Client: Which surface of the target does this nanobody cover?

Consultant: A mostly helical face of the twitching motility protein PilT from Rickettsiales, possibly one domain of it, with exposed tyrosines, hydrophobic side chains and several lysines. All structures and binding effects here are computed, not measured.

Client: The target sequence is: MKAVFDTNILIDYLSGNLLTYKELKLYKNPQISIITKMEILVGASKDNQEMIREFLDNFTIINLNEEIAEVTVGIRKEHKIKLPDAIIWATAKYSNSLLITRNTKDFPAQAPDIKIPYNI

The starting nanobody is: EVQLVESGGGLVQPGGSLTLSCAASGSLKGILEIAWYRQAPGKKRELVAGINALGVVDYMDSVKGRFTISRDNAKNSVYLQMNSLRAEDTAVYYCAAWRRGPTDEIEYWGQGTLVTVSS

Backbone model:
């Protein structure tokens, strides 16, 4: 089972949330968009940046490419979601993966490729 | 390779305190979480408290405010301070750690230490 993790799930891990730990263990090849890596590192401090980079090394990082960009455009046109979120969802579609997210506000919860693992 | 050894369990009266220790042999580099689990007779093993690679901690609701997890890197050890103990805290307590392996998660488990809370 393949999964792309949204940024908010990684933030939950960095905040120590026990439910996140359980979700991360379900997937043997966890993936993130390059957008998620950037968002996490923008929020990192000097004191924790090395540890955060070591944590991120546990994920396969999927770079933007033309195919993901085209899928992103389609998502953006169909849904009123911000471009970073559209790229992350497009990355999951590109890799034939579930999108794991807590963002029920921007992502349609009924979409078959979206999983909401827990509520905080 | 990591080996975990728990200690500090015992018999205590309700309202009492115990400190559990989890001593690790080998490097904790790459460990994503070290956690305490417990298993009461006839029940599923449950996560009690965890500490992630950044040192950030969390607890199950029933132990928040009573239990404190901490880590001493110099001694390569993790502790669970248990205060205000209740009969329902009676269980075998396990220390566990996990990291990502080449294909699967690798989990390390201690042998457990018994905590009995009885009047």
């Amino acid at each position: 089972m393949k999964a792309v993790f949204d940024t908010n799930i990684l933030i939950d891990y960095l905040s120590g949330n026990l439910l996140t730990y359980k979700e991360l263990k379900l997937y043997k090849n966890p993936q993130i968009s390059i957008i998620t890596k950037m968002e996490i590192l923008v929020g990192a401090s000097k004191d924790n940046q090395e540890m955060i980079r070591e944590f991120l090394d546990n994920f396969t990082i999927i770079n933007l490419n033309e195919e993901i960009a085209e899928v992103t455009v389609g998502i953006r046109k169909e849904h009123k979601i911000k471009l970073p979120d559209a790229i992350i969802w497009a990355t999951a579609k590109y890799s034939n993966s579930l999108l794991i997210t807590r963002n029920t506000k921007d992502f349609p919860a009924q979409a078959p490729d979206i999983k909401i693992p827990y509520n905080i | 390779e990591v080996q975990l050894v728990e200690s500090g369990g015992g018999l205590v009266q309700p309202g009492g305190s115990l400190t559990l220790s989890c001593a690790a042999s080998g490097s904790l580099k790459g460990i994503l979480e070290i956690a305490w689990y417990r298993q009461a007779p006839g029940k599923k093993r449950e996560l009690v408290a965890g500490i992630n690679a950044l040192g950030v901690v969390d607890y199950m609701d029933s132990v928040k405010g009573r239990f404190t997890i901490s880590r001493d890197n110099a001694k390569n050890s993790v502790y669970l301070q248990m205060n205000s103990l209740r009969a329902e805290d009676t269980a075998v307590y396990y220390c566990a750690a996990w990291r990502r392996g080449p294909t699967d998660e690798i989990e390390y488990w201690g042998q457990g230490t018994l905590v009995t809370v009885s009047s």

How do they meet?

Consultant: Numbering runs sequentially along each chain, not by an antibody scheme. The binder's CDR1 lies against target Tyr13, Tyr21 and Asn58. CDR2 covers much of the target stretch from Tyr13 to Leu18, plus Met51 and Ile52, while CDR3 reaches the region around target Lys25 and Lys28. Each step edits the reference, meaning the best design so far.

Client: What does Leu54Ile do in CDR2?

Consultant: Predicted affinity falls. Leucine rests against target Leu14, Met51 and Ile52, whereas the isoleucine variant cannot be placed reliably. Both are hydrophobic, so branching nearer the backbone may be the difficulty.

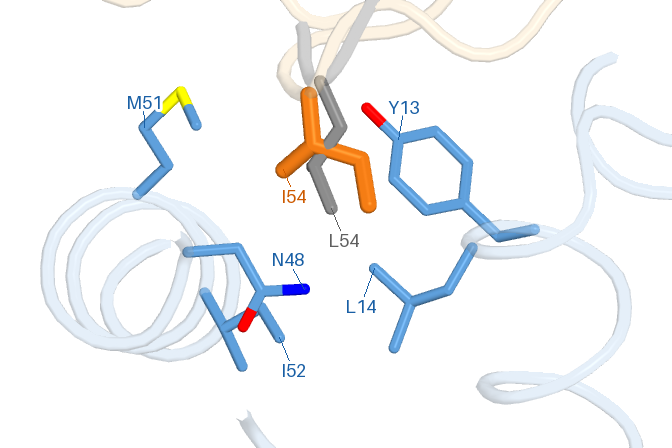
Leu54Ile, with the old side chain gray, the new one orange, and target residues including Leu14, Met51 and Ile52 blue. In every panel, a dashed line is a polar contact in that particular model; the text counts only contacts that most of the models share.

Client: And Glu33Asp in CDR1?

Consultant: Predicted binding is much weaker. Glutamate lies against target Tyr21, and with aspartate the binding arrangement is uncertain. The charge is unchanged, which suggests that reach matters.

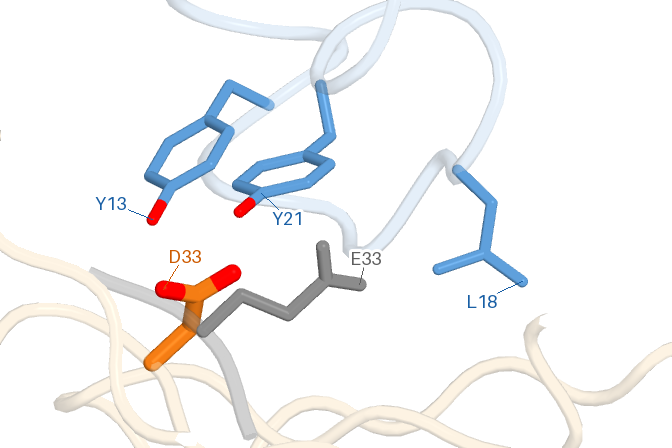
Glu33Asp beside target Tyr13, Leu18 and Tyr21.

Client: How does Asp58Tyr in CDR2 fare?

Consultant: It is predicted to be very harmful. Aspartate touches target Leu18 and hydrogen-bonds to its backbone. The variant has no dependable pose, perhaps because the ring is too large for this spot.

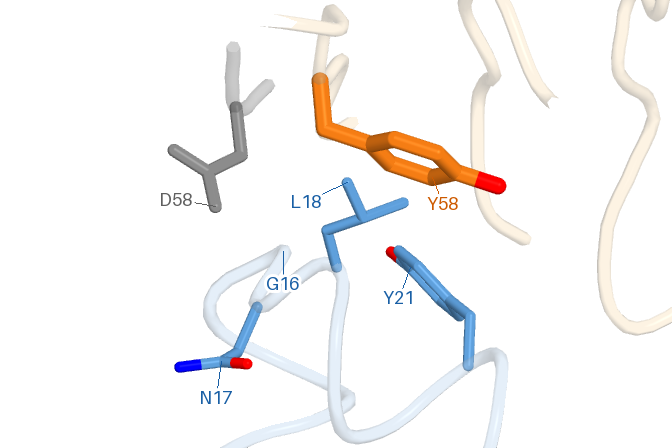
Asp58Tyr with target Gly16, Asn17, Leu18 and Tyr21.

Client: What about Asn52Asp, in the same loop?

Consultant: Predicted affinity drops sharply. Asparagine sits against target Tyr13 and hydrogen-bonds to its backbone; the variant's contacts are unclear. Aspartate has a similar shape but is charged and lacks the amide's hydrogen-bond donor, which the target backbone probably needs.

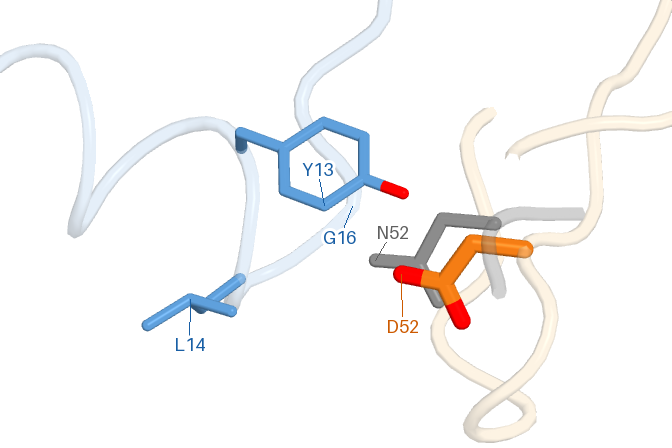
Asn52Asp, laid onto the earlier design's pose, near target Tyr13, Leu14 and Gly16.

Client: And its neighbour, Ala53Phe?

Consultant: The modelled interaction gets much stronger, and this becomes the reference. Alanine offers only a backbone hydrogen bond to target Tyr13. Phenylalanine instead nestles among target Tyr13, Leu14, Met51 and Phe55, apparently covering a hydrophobic patch that a methyl group cannot reach. Elsewhere, binder Glu33 and Tyr37 gain hydrogen bonds to target Tyr13 and Lys25 respectively, and binder Ala35 meets target Tyr21.

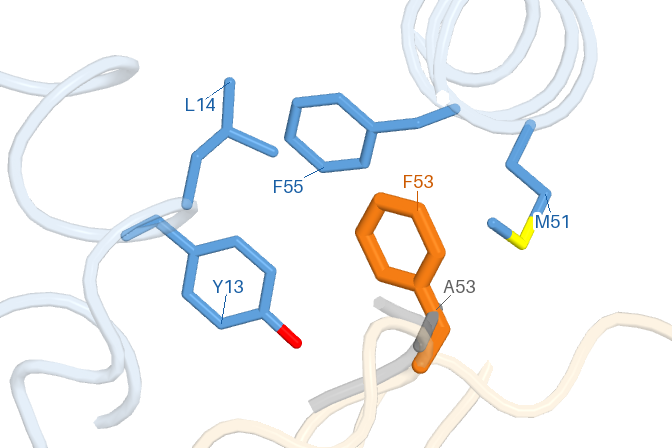
Ala53Phe among target Tyr13, Leu14, Met51 and Phe55.

Client: What comes of Gly101Thr in CDR3?

Consultant: Predicted affinity rises, so Thr101 joins Phe53 in the reference. Glycine has no consistent contact, and threonine only grazes target Asn58. However, binder Arg100 gains a hydrogen bond to the backbone of target Leu24, and binder Pro102 settles against target Asn58 and Phe59. Replacing flexible glycine may help shape the loop.

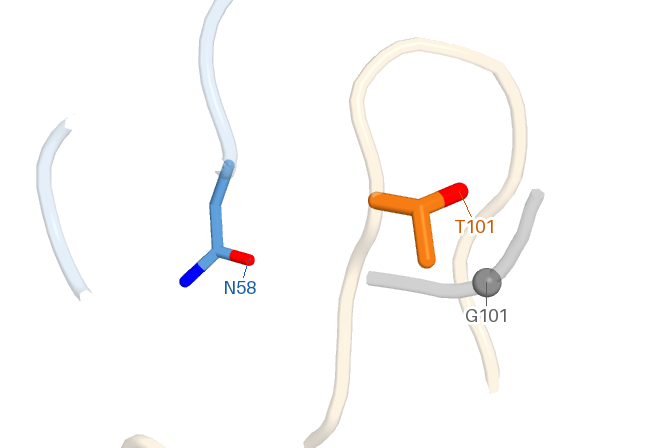
Gly101Thr near target Asn58, with the old binder laid onto the new pose.

Client: How about Ala35Lys in CDR1?

Consultant: Predicted affinity is far lower. Either residue touches target Tyr21, but binder Glu33 loses its contact with that ring, binder Asn52 its packing against target Tyr13, and binder Tyr37 its hydrogen bond to target Lys25. A new salt bridge from binder Glu105 to that lysine does not compensate. The long, charged side chain seems to disturb a close fit.

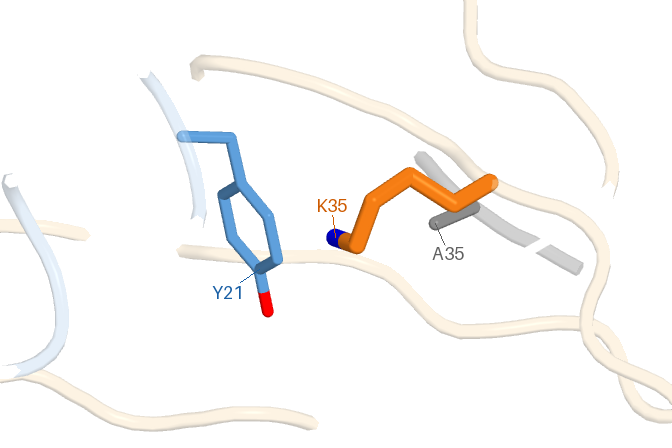
Ala35Lys next to target Tyr21.

Client: What does Pro102Asn do in CDR3?

Consultant: Predicted binding is weaker. Proline's packing against target Asn58 and Phe59 gives way to a hydrogen bond between the binder's backbone and that of target Asn58. The ring's surface and stiffness are probably worth more than that bond.

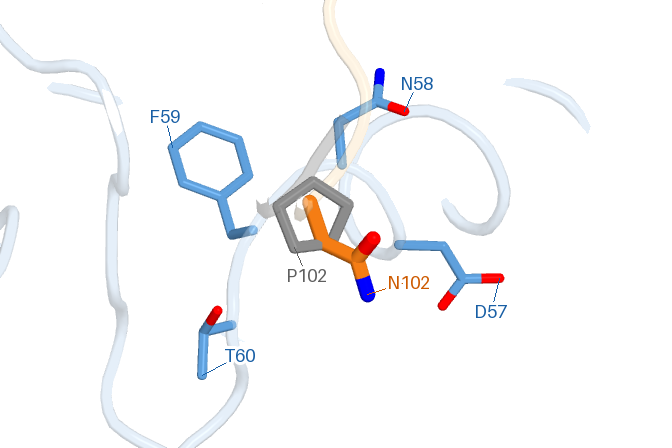
Pro102Asn with target Asp57, Asn58, Phe59 and Thr60.

Client: Suppose a step combines Asn52Gln and Leu54Ser in CDR2?

Consultant: Together they are predicted to be very harmful. In the reference, Asn52 hydrogen-bonds to the backbone of target Tyr13 and Leu14, while Leu54 touches target Leu14 and Met51. No trustworthy pose emerges for the variant. Glutamine may be too long, or serine too small and polar, but this step cannot separate them.

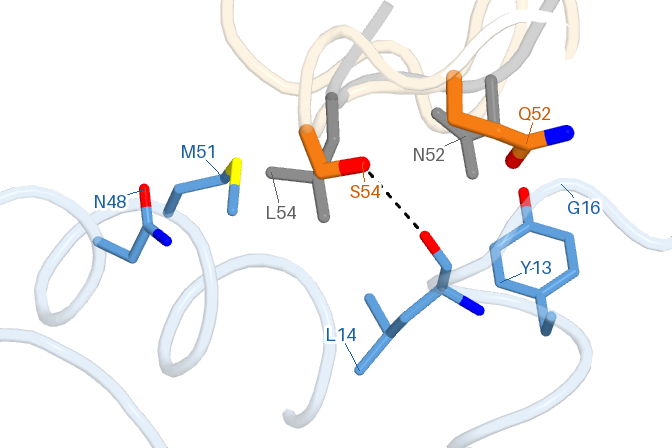
Asn52Gln and Leu54Ser near target Tyr13, Leu14 and Met51.

Client: And Asn52Lys with Arg100Phe, in CDR2 and CDR3?

Consultant: The modelled interaction gets much weaker. Besides replacing the same asparagine, this removes an arginine that hydrogen-bonds to the backbone of target Leu24 and Tyr27 and lies along target Pro30 and Asn58. Phenylalanine's side chain cannot make such bonds, though the new contacts are uncertain and either edit could be responsible.

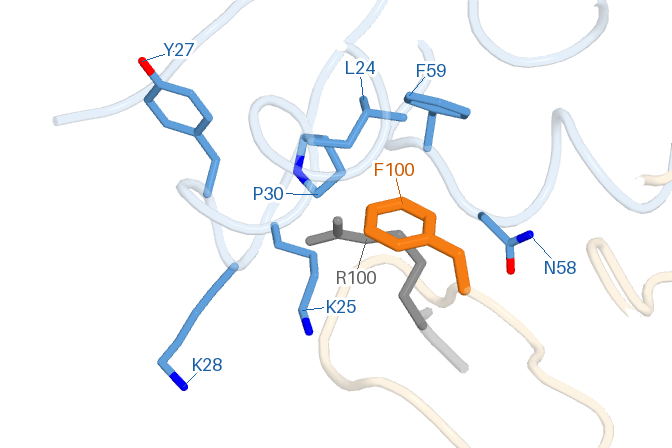
Arg100Phe with target residues including Leu24, Tyr27, Pro30 and Asn58.

Client: What about Leu32His in CDR1 with Glu105Tyr in CDR3?

Consultant: Predicted affinity falls steeply. Histidine keeps leucine's backbone bond to target Tyr13 and contact with target Phe55, and adds a hydrogen bond to target Asn58. Tyrosine leans on target Lys25, which glutamate only brushes. Yet binder Glu33 loses its hydrogen bond to target Tyr13, and binder Tyr37 those to target Tyr21 and Lys25. The local gains appear to cost the wider fit.

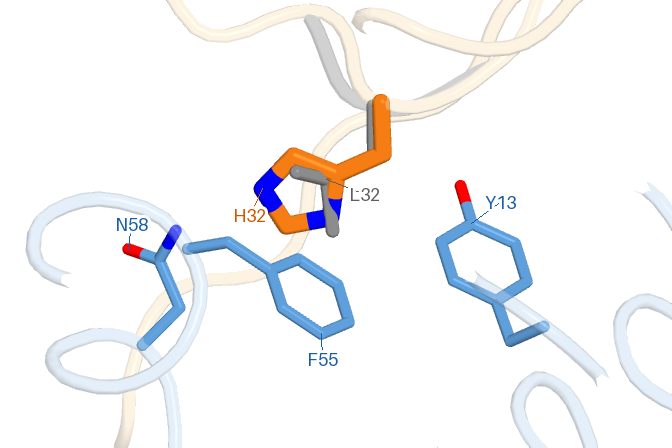
Leu32His beside target Tyr13, Phe55 and Asn58.

Client: How do Phe53Gly and Arg100Gln fare together?

Consultant: Predicted binding is far weaker, and the variant's placement is unreliable. Glycine removes the ring from the patch around target Leu14 and Phe55, and glutamine may fall short of the target backbone that arginine reaches. Their separate shares are unknown.

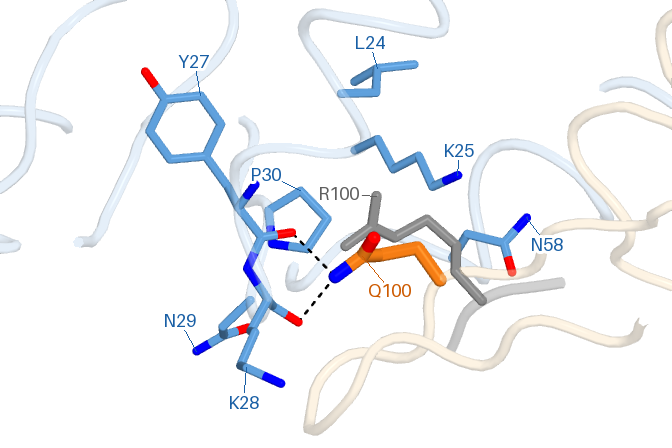
Arg100Gln with target residues including Leu24, Tyr27, Pro30 and Asn58.

Client: And Glu33Pro with Phe53Tyr?

Consultant: Predicted affinity is much lower, with no clear pose. Proline cannot reproduce glutamate's hydrogen bond to target Tyr13 and may distort the backbone. Tyrosine would bring a hydroxyl to phenylalanine's hydrophobic site. Either could explain the result.

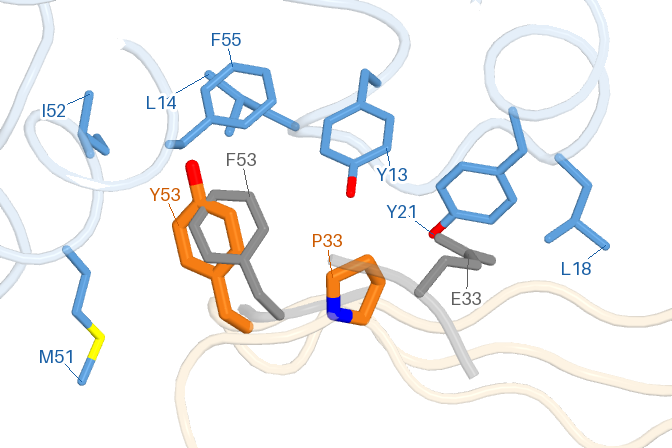
Phe53Tyr and Glu33Pro near target Tyr13, Leu14, Tyr21, Met51 and Phe55.

Client: What happens with Asp58Gly and Glu105Gln?

Consultant: The pair is predicted to be helpful, and both edits enter the reference. Glycine gives up aspartate's hydrogen bond to the backbone of target Leu18 and only skims target Gly16 and Leu18. Glutamine lies against target Lys25 and bonds to its backbone, where glutamate hardly makes contact. Binder Leu54 also picks up target Ile52, while binder Arg100 loses its bond to target Leu24. Glutamine's amide may suit that backbone, but neither edit can be credited alone.

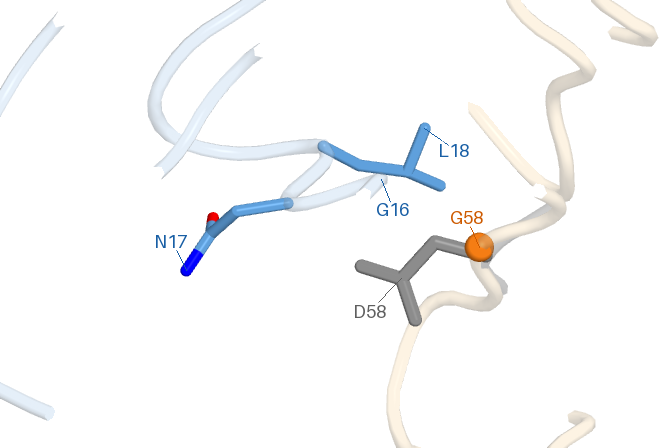
Asp58Gly beside target Gly16, Asn17 and Leu18.

Client: From there, what does Gly58Leu do?

Consultant: The modelled interaction weakens greatly. Leucine makes fuller contact than glycine, against target Gly16, Leu18 and Tyr21. However, binder Asn52 loses its bonds to the backbone of target Tyr13 and Leu14, and binder Ala35 leaves target Tyr21. As may be true of tyrosine here, hydrophobic bulk seems to displace more valuable contacts.

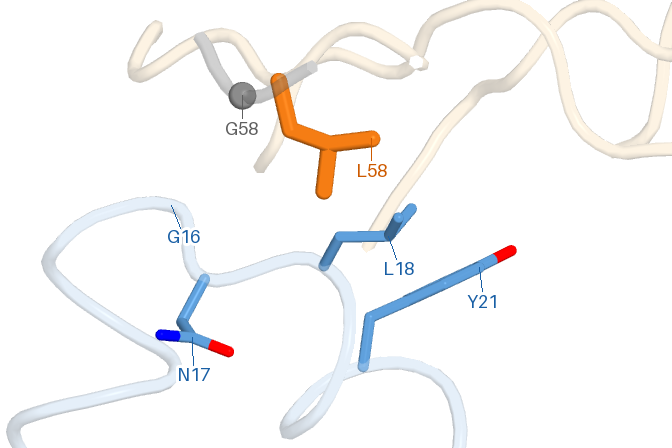
Gly58Leu with target Gly16, Asn17, Leu18 and Tyr21.

Client: And Asn52Leu?

Consultant: Predicted binding is much weaker, and the variant's contacts cannot be assigned with confidence. Leucine is close to asparagine in size, but its side chain cannot hydrogen-bond to the backbone of target Tyr13 and Leu14. Together with the other replacements here, this points to a need for a short amide.

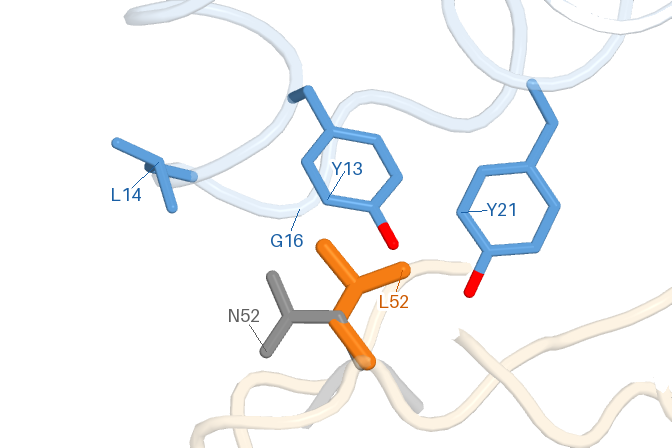
Asn52Leu near target Tyr13, Leu14, Gly16 and Tyr21.

Client: How does Thr101Val fare?

Consultant: Predicted affinity falls a long way. Threonine's faint touch on target Asn58 disappears, binder Pro102 comes off target Asn58 and Phe59, and binder Trp98 leaves target Leu24. Valine has a methyl in place of threonine's hydroxyl, so that hydroxyl may help organize CDR3, though its direct contacts do not explain how.

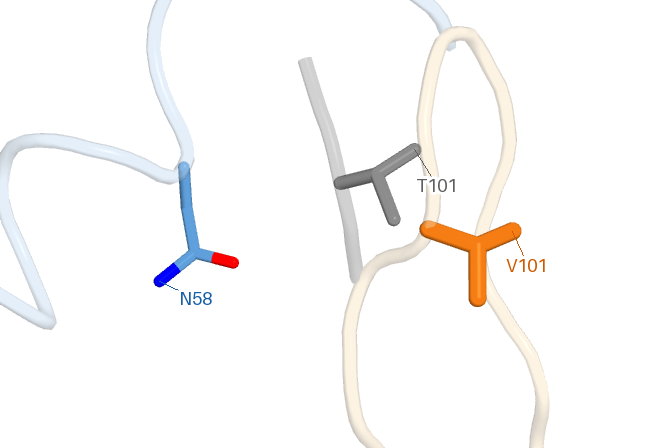
Thr101Val near target Asn58.

Client: What about Leu32Tyr in CDR1 with Val56Tyr in CDR2?

Consultant: This step is predicted to be very harmful. Position 32 loses its hold on target Tyr13 and Phe55, while position 56 keeps target Ser15 but loses Gly16. Binder Glu33 and Ala35 also part from target Tyr21, and binder Tyr37 no longer bonds to target Lys25. One or both rings may be too bulky.

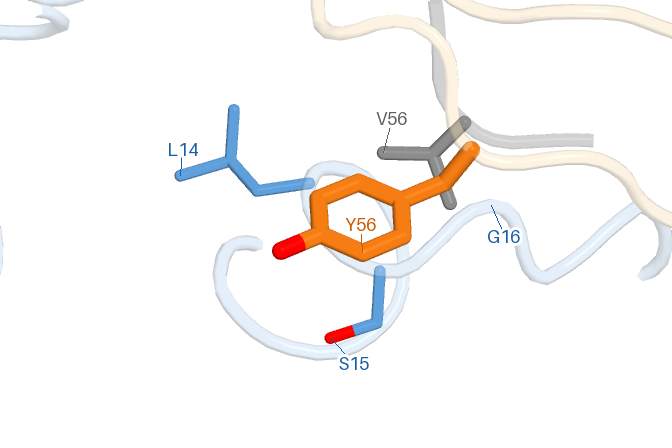
Val56Tyr beside target Leu14, Ser15 and Gly16.

Client: Which design ranks highest overall?

Consultant: The one carrying Ala53Phe, Asp58Gly, Gly101Thr and Glu105Gln. Its predicted binding is far stronger than the starting design's, and its interface is modelled with confidence.

Its sequence is: EVQLVESGGGLVQPGGSLTLSCAASGSLKGILEIAWYRQAPGKKRELVAGINFLGVVGYMDSVKGRFTISRDNAKNSVYLQMNSLRAEDTAVYYCAAWRRTPTDQIEYWGQGTLVTVSS

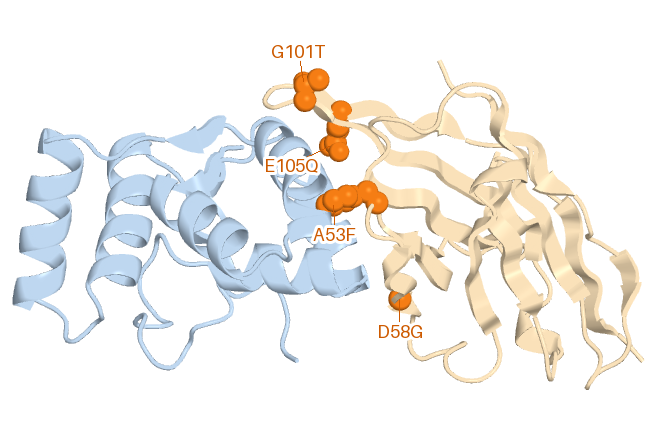
The whole final complex, with the target pale blue, the binder pale orange and side chains that differ from the start as orange spheres.

Client: So what does this target want from a binder?

Consultant: The predictions favor hydrophobic cover for the patch around target Leu14 and Met51, supplied by phenylalanine at binder position 53 and leucine at 54. Beside them, they favor asparagine at 52, bonding to the target backbone. Around target Tyr21, they prefer glutamate's reach at binder position 33 and a small alanine at 35, with framework Tyr37 bonding to target Tyr21 and Lys25.

In CDR3, they favor threonine at 101 and proline at 102, near target Asn58. The best design also uses binder Arg100 and Gln105 to bond to the target backbone, Trp98 for broad packing and Glu107 for a salt bridge to target Lys25, although no step isolates their contributions.

The predictions argue against hydrophobic bulk at binder position 58, lysine at 35 and, less certainly, rings at 32 and 56. They also discourage seemingly mild swaps at 33, 52, 54 and 101, and any added contact that costs the hydrogen bonds around target Tyr13.